Student: The target is a DUF4783 domain-containing protein from Sphingobacterium.

Target sequence: MGKILYVLIFILSVFDPSNFREIDKMIGNALRNGDAKELSKFFTSSVKISIHRNVQIASKYQAELIVSEYLSENKLSEIKISRLNESQPNHLVVYNAKTHNKPIRILIKTVKLKESEFISEFRVE

Starting antibody Fv: VH: QVQLVQSGAEVKKPGASVKVSCKASGYTFTDSAINWMRQAPGQGLEWMGWIDVEEELPTYADKFQGRVTFTLDTSISTAYMELSRLRSDDTAVYYCARTDLKGIPLPLDYWGQGTLVTVSS VL: DVVMTQSPLSLPVTLGQPASISCRSSQSLLTYLGDNSLHWYLQKPGQSPQLLIYLASNRFSGVPDRFSGSGSGTDFTLKISRVEAEDVGVYYCMQTLQGPFTFGQGTKLEIK

Predicted structure:
Amino acid sequence: MGKILYVLIFILSVFDPSNFREIDKMIGNALRNGDAKELSKFFTSSVKISIHRNVQIASKYQAELIVSEYLSENKLSEIKISRLNESQPNHLVVYNAKTHNKPIRILIKTVKLKESEFISEFRVE
Amino acid sequence: QVQLVQSGAEVKKPGASVKVSCKASGYTFTDSAINWMRQAPGQGLEWMGWIDVEEELPTYADKFQGRVTFTLDTSISTAYMELSRLRSDDTAVYYCARTDLKGIPLPLDYWGQGTLVTVSS
Amino acid sequence: DVVMTQSPLSLPVTLGQPASISCRSSQSLLTYLGDNSLHWYLQKPGQSPQLLIYLASNRFSGVPDRFSGSGSGTDFTLKISRVEAEDVGVYYCMQTLQGPFTFGQGTKLEIK
Repeated sequence: MGKILYVLIFILSVFDPSNFREIDKMIGNALRNGDAKELSKFFTSSVKISIHRNVQIASKYQAELIVSEYLSENKLSEIKISRLNESQPNHLVVYNAKTHNKPIRILIKTVKLKESEFISEFRVE
Repeated sequence: QVQLVQSGAEVKKPGASVKVSCKASGYTFTDSAINWMRQAPGQGLEWMGWIDVEEELPTYADKFQGRVTFTLDTSISTAYMELSRLRSDDTAVYYCARTDLKGIPLPLDYWGQGTLVTVSS
Repeated sequence: DVVMTQSPLSLPVTLGQPASISCRSSQSLLTYLGDNSLHWYLQKPGQSPQLLIYLASNRFSGVPDRFSGSGSGTDFTLKISRVEAEDVGVYYCMQTLQGPFTFGQGTKLEIK
């Protein structure tokens, strides 16, 4: 059973089309870990941040600070992912979660810039 | 010493295009966004948009969407603003200004000297 | 769009006297972290604008301490404790909370 069989098996396992995008999973893991630094790797240079009624444009660095403060004070649990919008050029993904035993939603909008996906909006409802 | 040096004054006819350059020095160009503003004679300042240098990502104010294009040549630390389909009410001094994206927000901390664009028949 | 309203639009001042310029926004400029995304610029005659105050109250490098900024939310003030001849020009407030970024109409400071 040679190297060719190994390569074919490996290639077939890579073509599983059923999963969420890699960025959606990475964002979910960063939210579970409260890891704003990991999230900030995906921010655009300016990103719309909405924490309930507080809405602003933030630089990537401000956004990391804002999200870090939010997640440190509002630890997330029971995160479940769903996708709201696949018909437009942007992707909108919802992370349903709990903090302080109350339900919340974190809505993440991504845009494709050249060949990469970036977070253009981070919203907590 | 941070410095932004713009190209010289331009005279254009209605319907033409103009391209203004903004050459940066004294800092790491890719750490910044370049903002573009204009100021019509005797008027206040108007923000036209900005471009993230590292990501080469422009953002345009809605009023200018479809007529303005921001581009870069990072090999010479230069940003460009091109405004098309010029009208007489586009006569203004055009400014570039830096935003440092690596720090706490200092939105328009250093400005170019301005470029007068005159649009007349 | 966030509307920025300055008053007065014309400000004649005697040398050595204080000056005060008001800026009001159509909505709060307070960020989640408690900063105000409000900045002040001076455009001297024949020059480009220069940054004076950022985040409502922080003096930019090289700006004399006779300049101070205060305020929060929707109401902001720039003060000059003792006006000097070099302070002549047009003062603008600007917000960067939300796009498009917007300026006040300007306040022209002149020596009487």

Tutor: None of these binders has been made or tested, so all structures and binding effects are predictions.

Student: Numbering sequentially along the heavy (H:) and light (L:) chains, what does L:Y32->M/L:L97->D do?

Tutor: L:Y32, in CDR-L1, rests against target I51, N54, I66 and E69. L:L97, in CDR-L3, touches target Q56 and forms a backbone hydrogen bond with I57. The variant scores below the starting design, which remains our reference. L:M32 gains contact with target I49 and V55 but loses E69 and a backbone bond to N54. L:D97 keeps its backbone bond but leaves Q56. A charge beside this target strand may be costly, though neither mutation can be blamed alone.

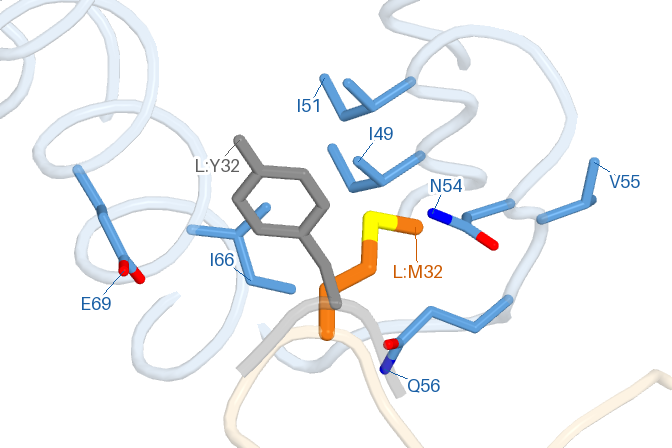
L:Y32->M near target I51, N54, Q56, I66 and E69, with the old side chain gray, the new one orange and target residues blue. Dashes in these pictures mark polar contacts in a single prediction; some don't hold up in repeat predictions, and the text doesn't count them.

Student: What about L:T31->I?

Tutor: This CDR-L1 threonine lies against target Q56. Replacing it is predicted to diminish binding sharply. Isoleucine still touches Q56, so the contacts don't explain the drop. A small polar side chain may be a better neighbor for glutamine.

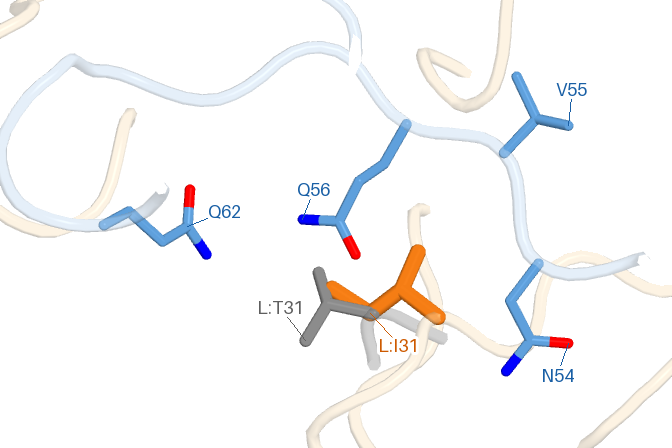
L:T31->I beside target N54, V55, Q56 and Q62.

Student: And L:L97->R?

Tutor: This replaces the leucine that meets target Q56 and the I57 backbone. The variant scores far below the reference. No reliable bound arrangement emerges, so I can only suggest that a long, charged side chain fits poorly where the backbones meet.

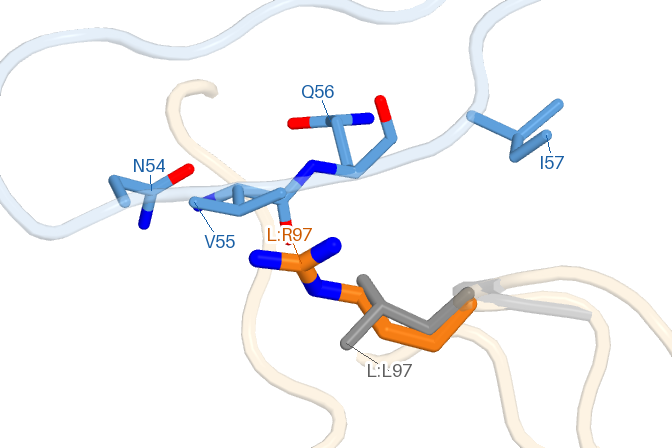
L:L97->R overlaid on the reference pose, near target N54, V55, Q56 and I57.

Student: How does L:G99->F fare?

Tutor: The glycine, in CDR-L3, has no consistent contact with the target. The mutation is predicted to boost binding, and this variant becomes the reference. Phenylalanine settles against target I57, probably helping by covering a hydrophobic side chain that glycine cannot reach.

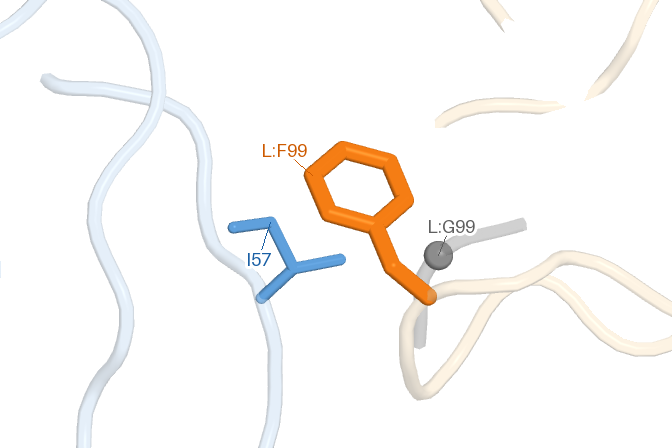
L:G99->F with target I57.

Student: What happens with H:E54->D?

Tutor: This CDR-H2 glutamate only grazes target K114. The variant scores about level with the reference and is set aside. Aspartate also just brushes K114, suggesting that neither acid contributes much.

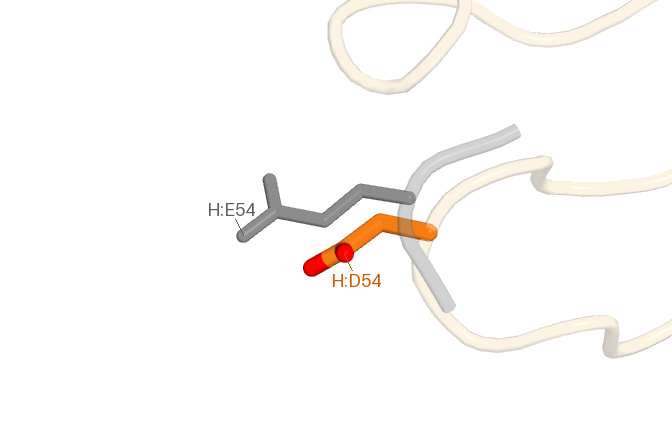
H:E54->D, with no target residue close enough to show.

Student: And H:E55->Q/L:Q98->F together?

Tutor: H:E55, in CDR-H2, touches and hydrogen-bonds to target loop residue S45, while L:Q98, in CDR-L3, lies against target V55. The pair scores below the reference and is dropped. H:Q55 bonds to the S45 backbone and touches target T44 and L113, and L:F98 still meets V55. Elsewhere, H:E56 gains a salt bridge to target K114, and H:K102 a hydrogen bond to target Y61. These contacts don't account for the decline, and either mutation could be responsible.

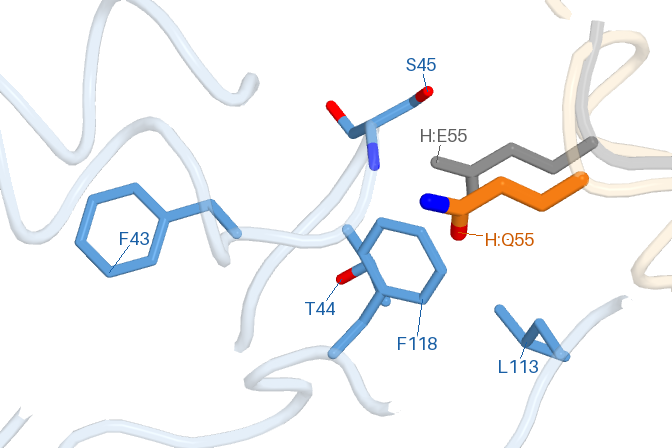
H:E55->Q among target F43, T44, S45, L113 and F118.

Student: What does L:L97->T change?

Tutor: Again the starting point is leucine against target Q56 and the I57 backbone. Predicted binding is essentially unchanged, so leucine stays. Threonine keeps the backbone bond without touching Q56, while CDR-L1 loses contacts with target N54 and L65. Leucine's packing seems dispensable when the replacement is uncharged.

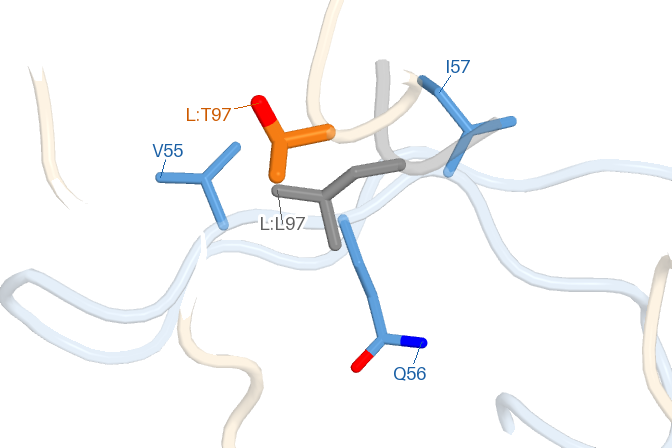
L:L97->T alongside target V55, Q56 and I57.

Student: How about H:E54->I/H:P105->S?

Tutor: H:E54 skims target K114, and H:P105, in CDR-H3, rests on Q62 in a target helix. This variant scores above the reference, and both mutations carry forward. H:I54 now touches target S45. H:S105 has no stable target contact, but neighboring H:I104 gains a backbone hydrogen bond to Q62. The new packing may help, or removing proline may let the loop adjust, but the effects cannot be separated.

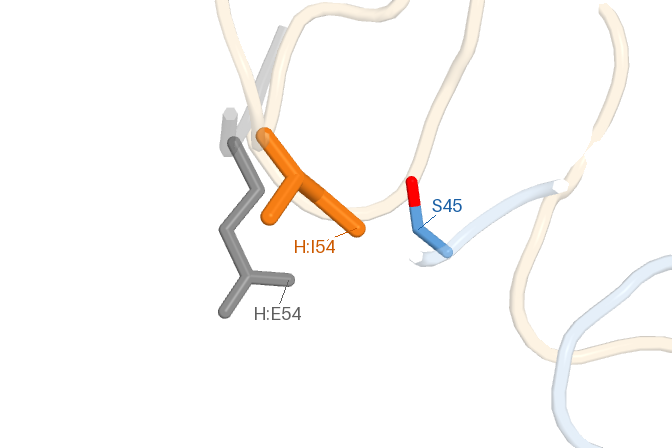
H:E54->I next to target S45.

Student: What comes of H:D52->H?

Tutor: The aspartate, in CDR-H2, hydrogen-bonds to target S45. Histidine scores on a par with it and is not kept. Its ring touches target S45 and S46, and the hydrogen bond moves to S46. H:L101 also reaches S45, while L:F101 loses target I57. Trading one bond for another plausibly comes out even.

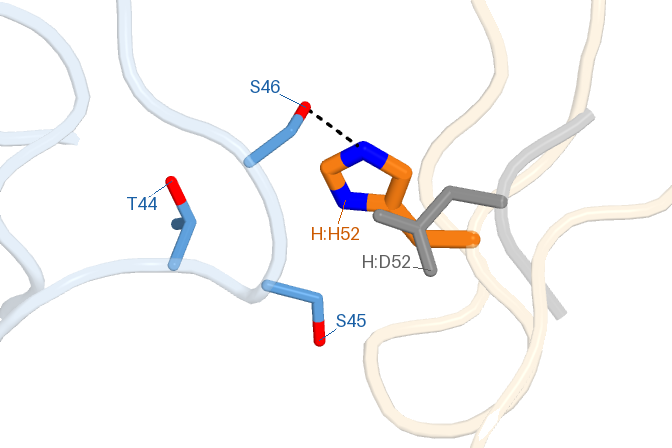
H:D52->H near target T44, S45 and S46.

Student: And H:D52->G?

Tutor: That removes the side chain bonding to target S45. Predicted binding hardly moves, and the reference stands. Glycine scarcely reaches S45, but H:L101 contacts it and H:L106 meets target S59. L:L30 loses a backbone bond to target N54, and L:F101 loses I57. The gains may offset the losses, or aspartate's bond may be worth little overall.

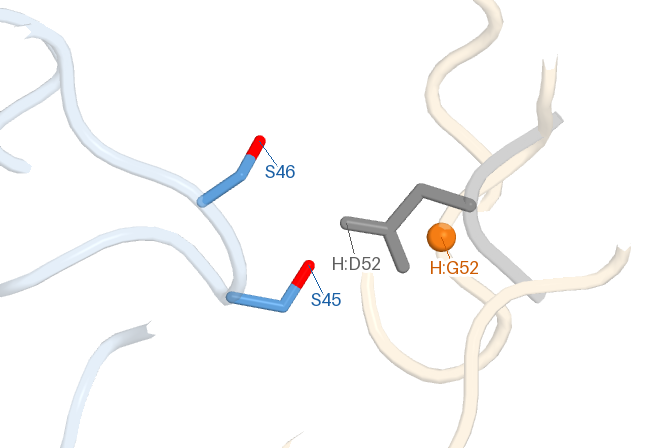
H:D52->G beside target S45 and S46.

Student: What is the effect of H:G103->A?

Tutor: This CDR-H3 glycine bonds through its backbone to target S59. The variant roughly ties with the reference, so glycine remains. Alanine makes the same bond, and its methyl group apparently fits without adding a contact.

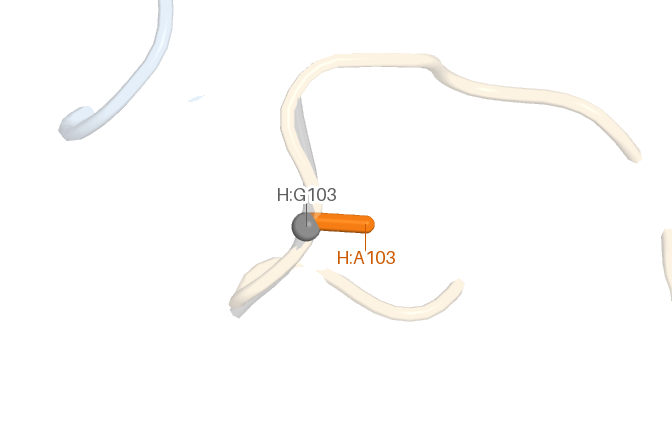
H:G103->A, with no target residue near enough to appear.

Student: How does H:D52->N compare?

Tutor: The reference still has aspartate bonded to target S45. Asparagine is predicted to boost binding, giving a new reference. It hydrogen-bonds to both target S45 and S46. H:L101 gains S45 and L:F101 loses I57, but histidine and glycine cause those shifts too. The likelier explanation is the amide, which can donate and accept hydrogen bonds and here engages both serines.

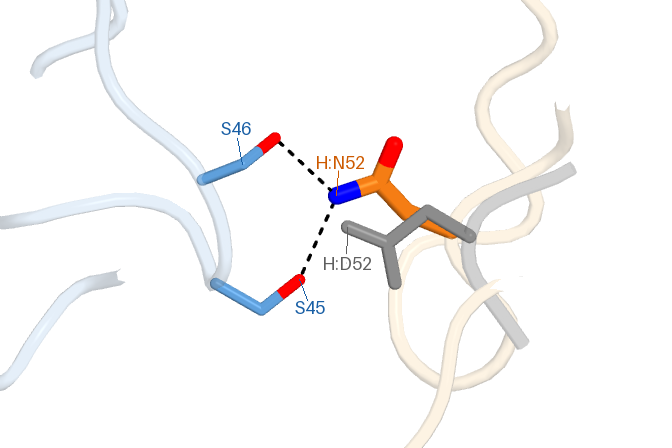
H:D52->N with target S45 and S46.

Student: What about L:Y32->F?

Tutor: Here the tyrosine touches target I51, N54, I66, E69 and Y70, with backbone bonds to N54 and Q56. Phenylalanine scores much the same and is not adopted. It gains target I49 and V55 but loses E69, Y70 and the N54 bond. L:L33 also loses E69, and L:Q98 its bond to V55. Extra hydrophobic contact may compensate, making the hydroxyl optional.

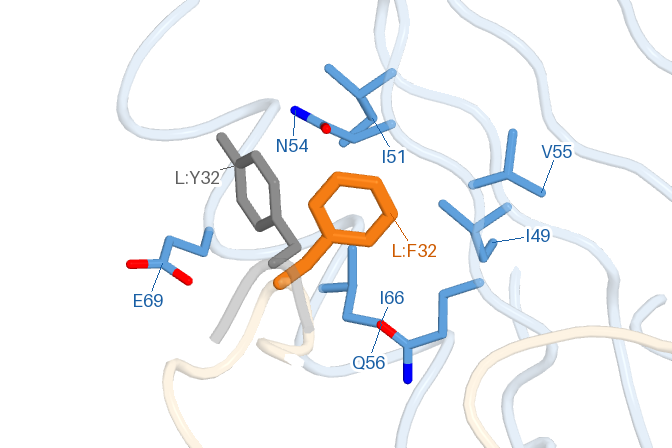
L:Y32->F among target I49, I51, N54, V55, Q56, I66 and E69.

Student: And L:L97->I?

Tutor: Leucine still contacts target Q56 and the I57 backbone. Its isomer leaves predicted binding about where it is, so the reference holds. Isoleucine preserves both interactions, as its similar chemistry would suggest. H:I104 gains target Y61, while L:Q98 loses its bond to target V55.

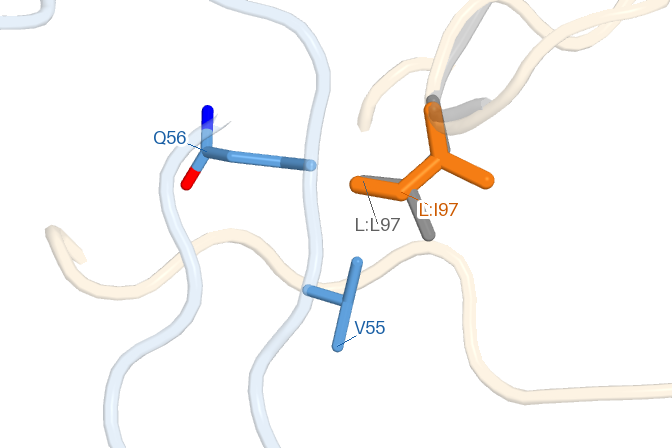
L:L97->I near target V55 and Q56.

Student: Which design is best overall?

Tutor: The one carrying H:D52->N/H:E54->I/H:P105->S/L:G99->F. It scores far above the start, with a confidently predicted interface.

Its sequence: VH: QVQLVQSGAEVKKPGASVKVSCKASGYTFTDSAINWMRQAPGQGLEWMGWINVIEELPTYADKFQGRVTFTLDTSISTAYMELSRLRSDDTAVYYCARTDLKGISLPLDYWGQGTLVTVSS VL: DVVMTQSPLSLPVTLGQPASISCRSSQSLLTYLGDNSLHWYLQKPGQSPQLLIYLASNRFSGVPDRFSGSGSGTDFTLKISRVEAEDVGVYYCMQTLQFPFTFGQGTKLEIK

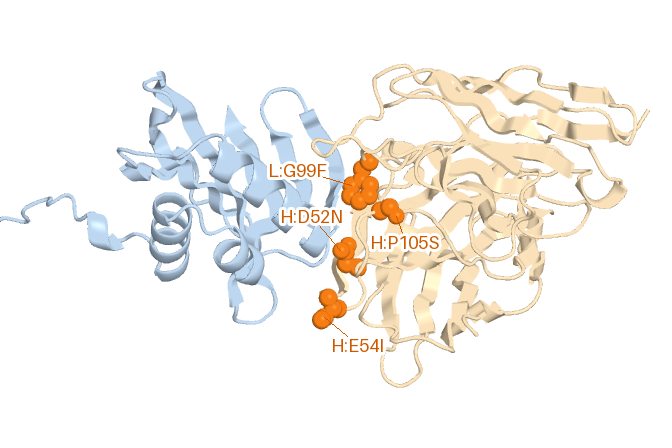
The final complex, with the target pale blue, the binder pale orange and the side chains that differ from the start as orange spheres.

Student: So what does this target want from a binder?

Tutor: The predictions favor light-chain hydrogen bonds along the target strand from N54 to I57, surrounded by hydrophobic packing. That means phenylalanine at L:99 against I57, an aromatic ring at L:32 between target I51 and I66, and an uncharged residue such as leucine, isoleucine or threonine at L:97. L:L33 covers target L65, I66 and E69, though no variant changes it.

On the heavy chain, they favor asparagine at H:52 to engage target S45 and S46, with H:W50 and H:E55 alongside. The CDR-H3 backbone bonds to target S59 and Q62, and H:I54 and H:S105 are supported only as a pair.

They argue against isoleucine at L:31 and arginine at L:97 most strongly, and also against the combinations L:Y32->M/L:L97->D and H:E55->Q/L:Q98->F.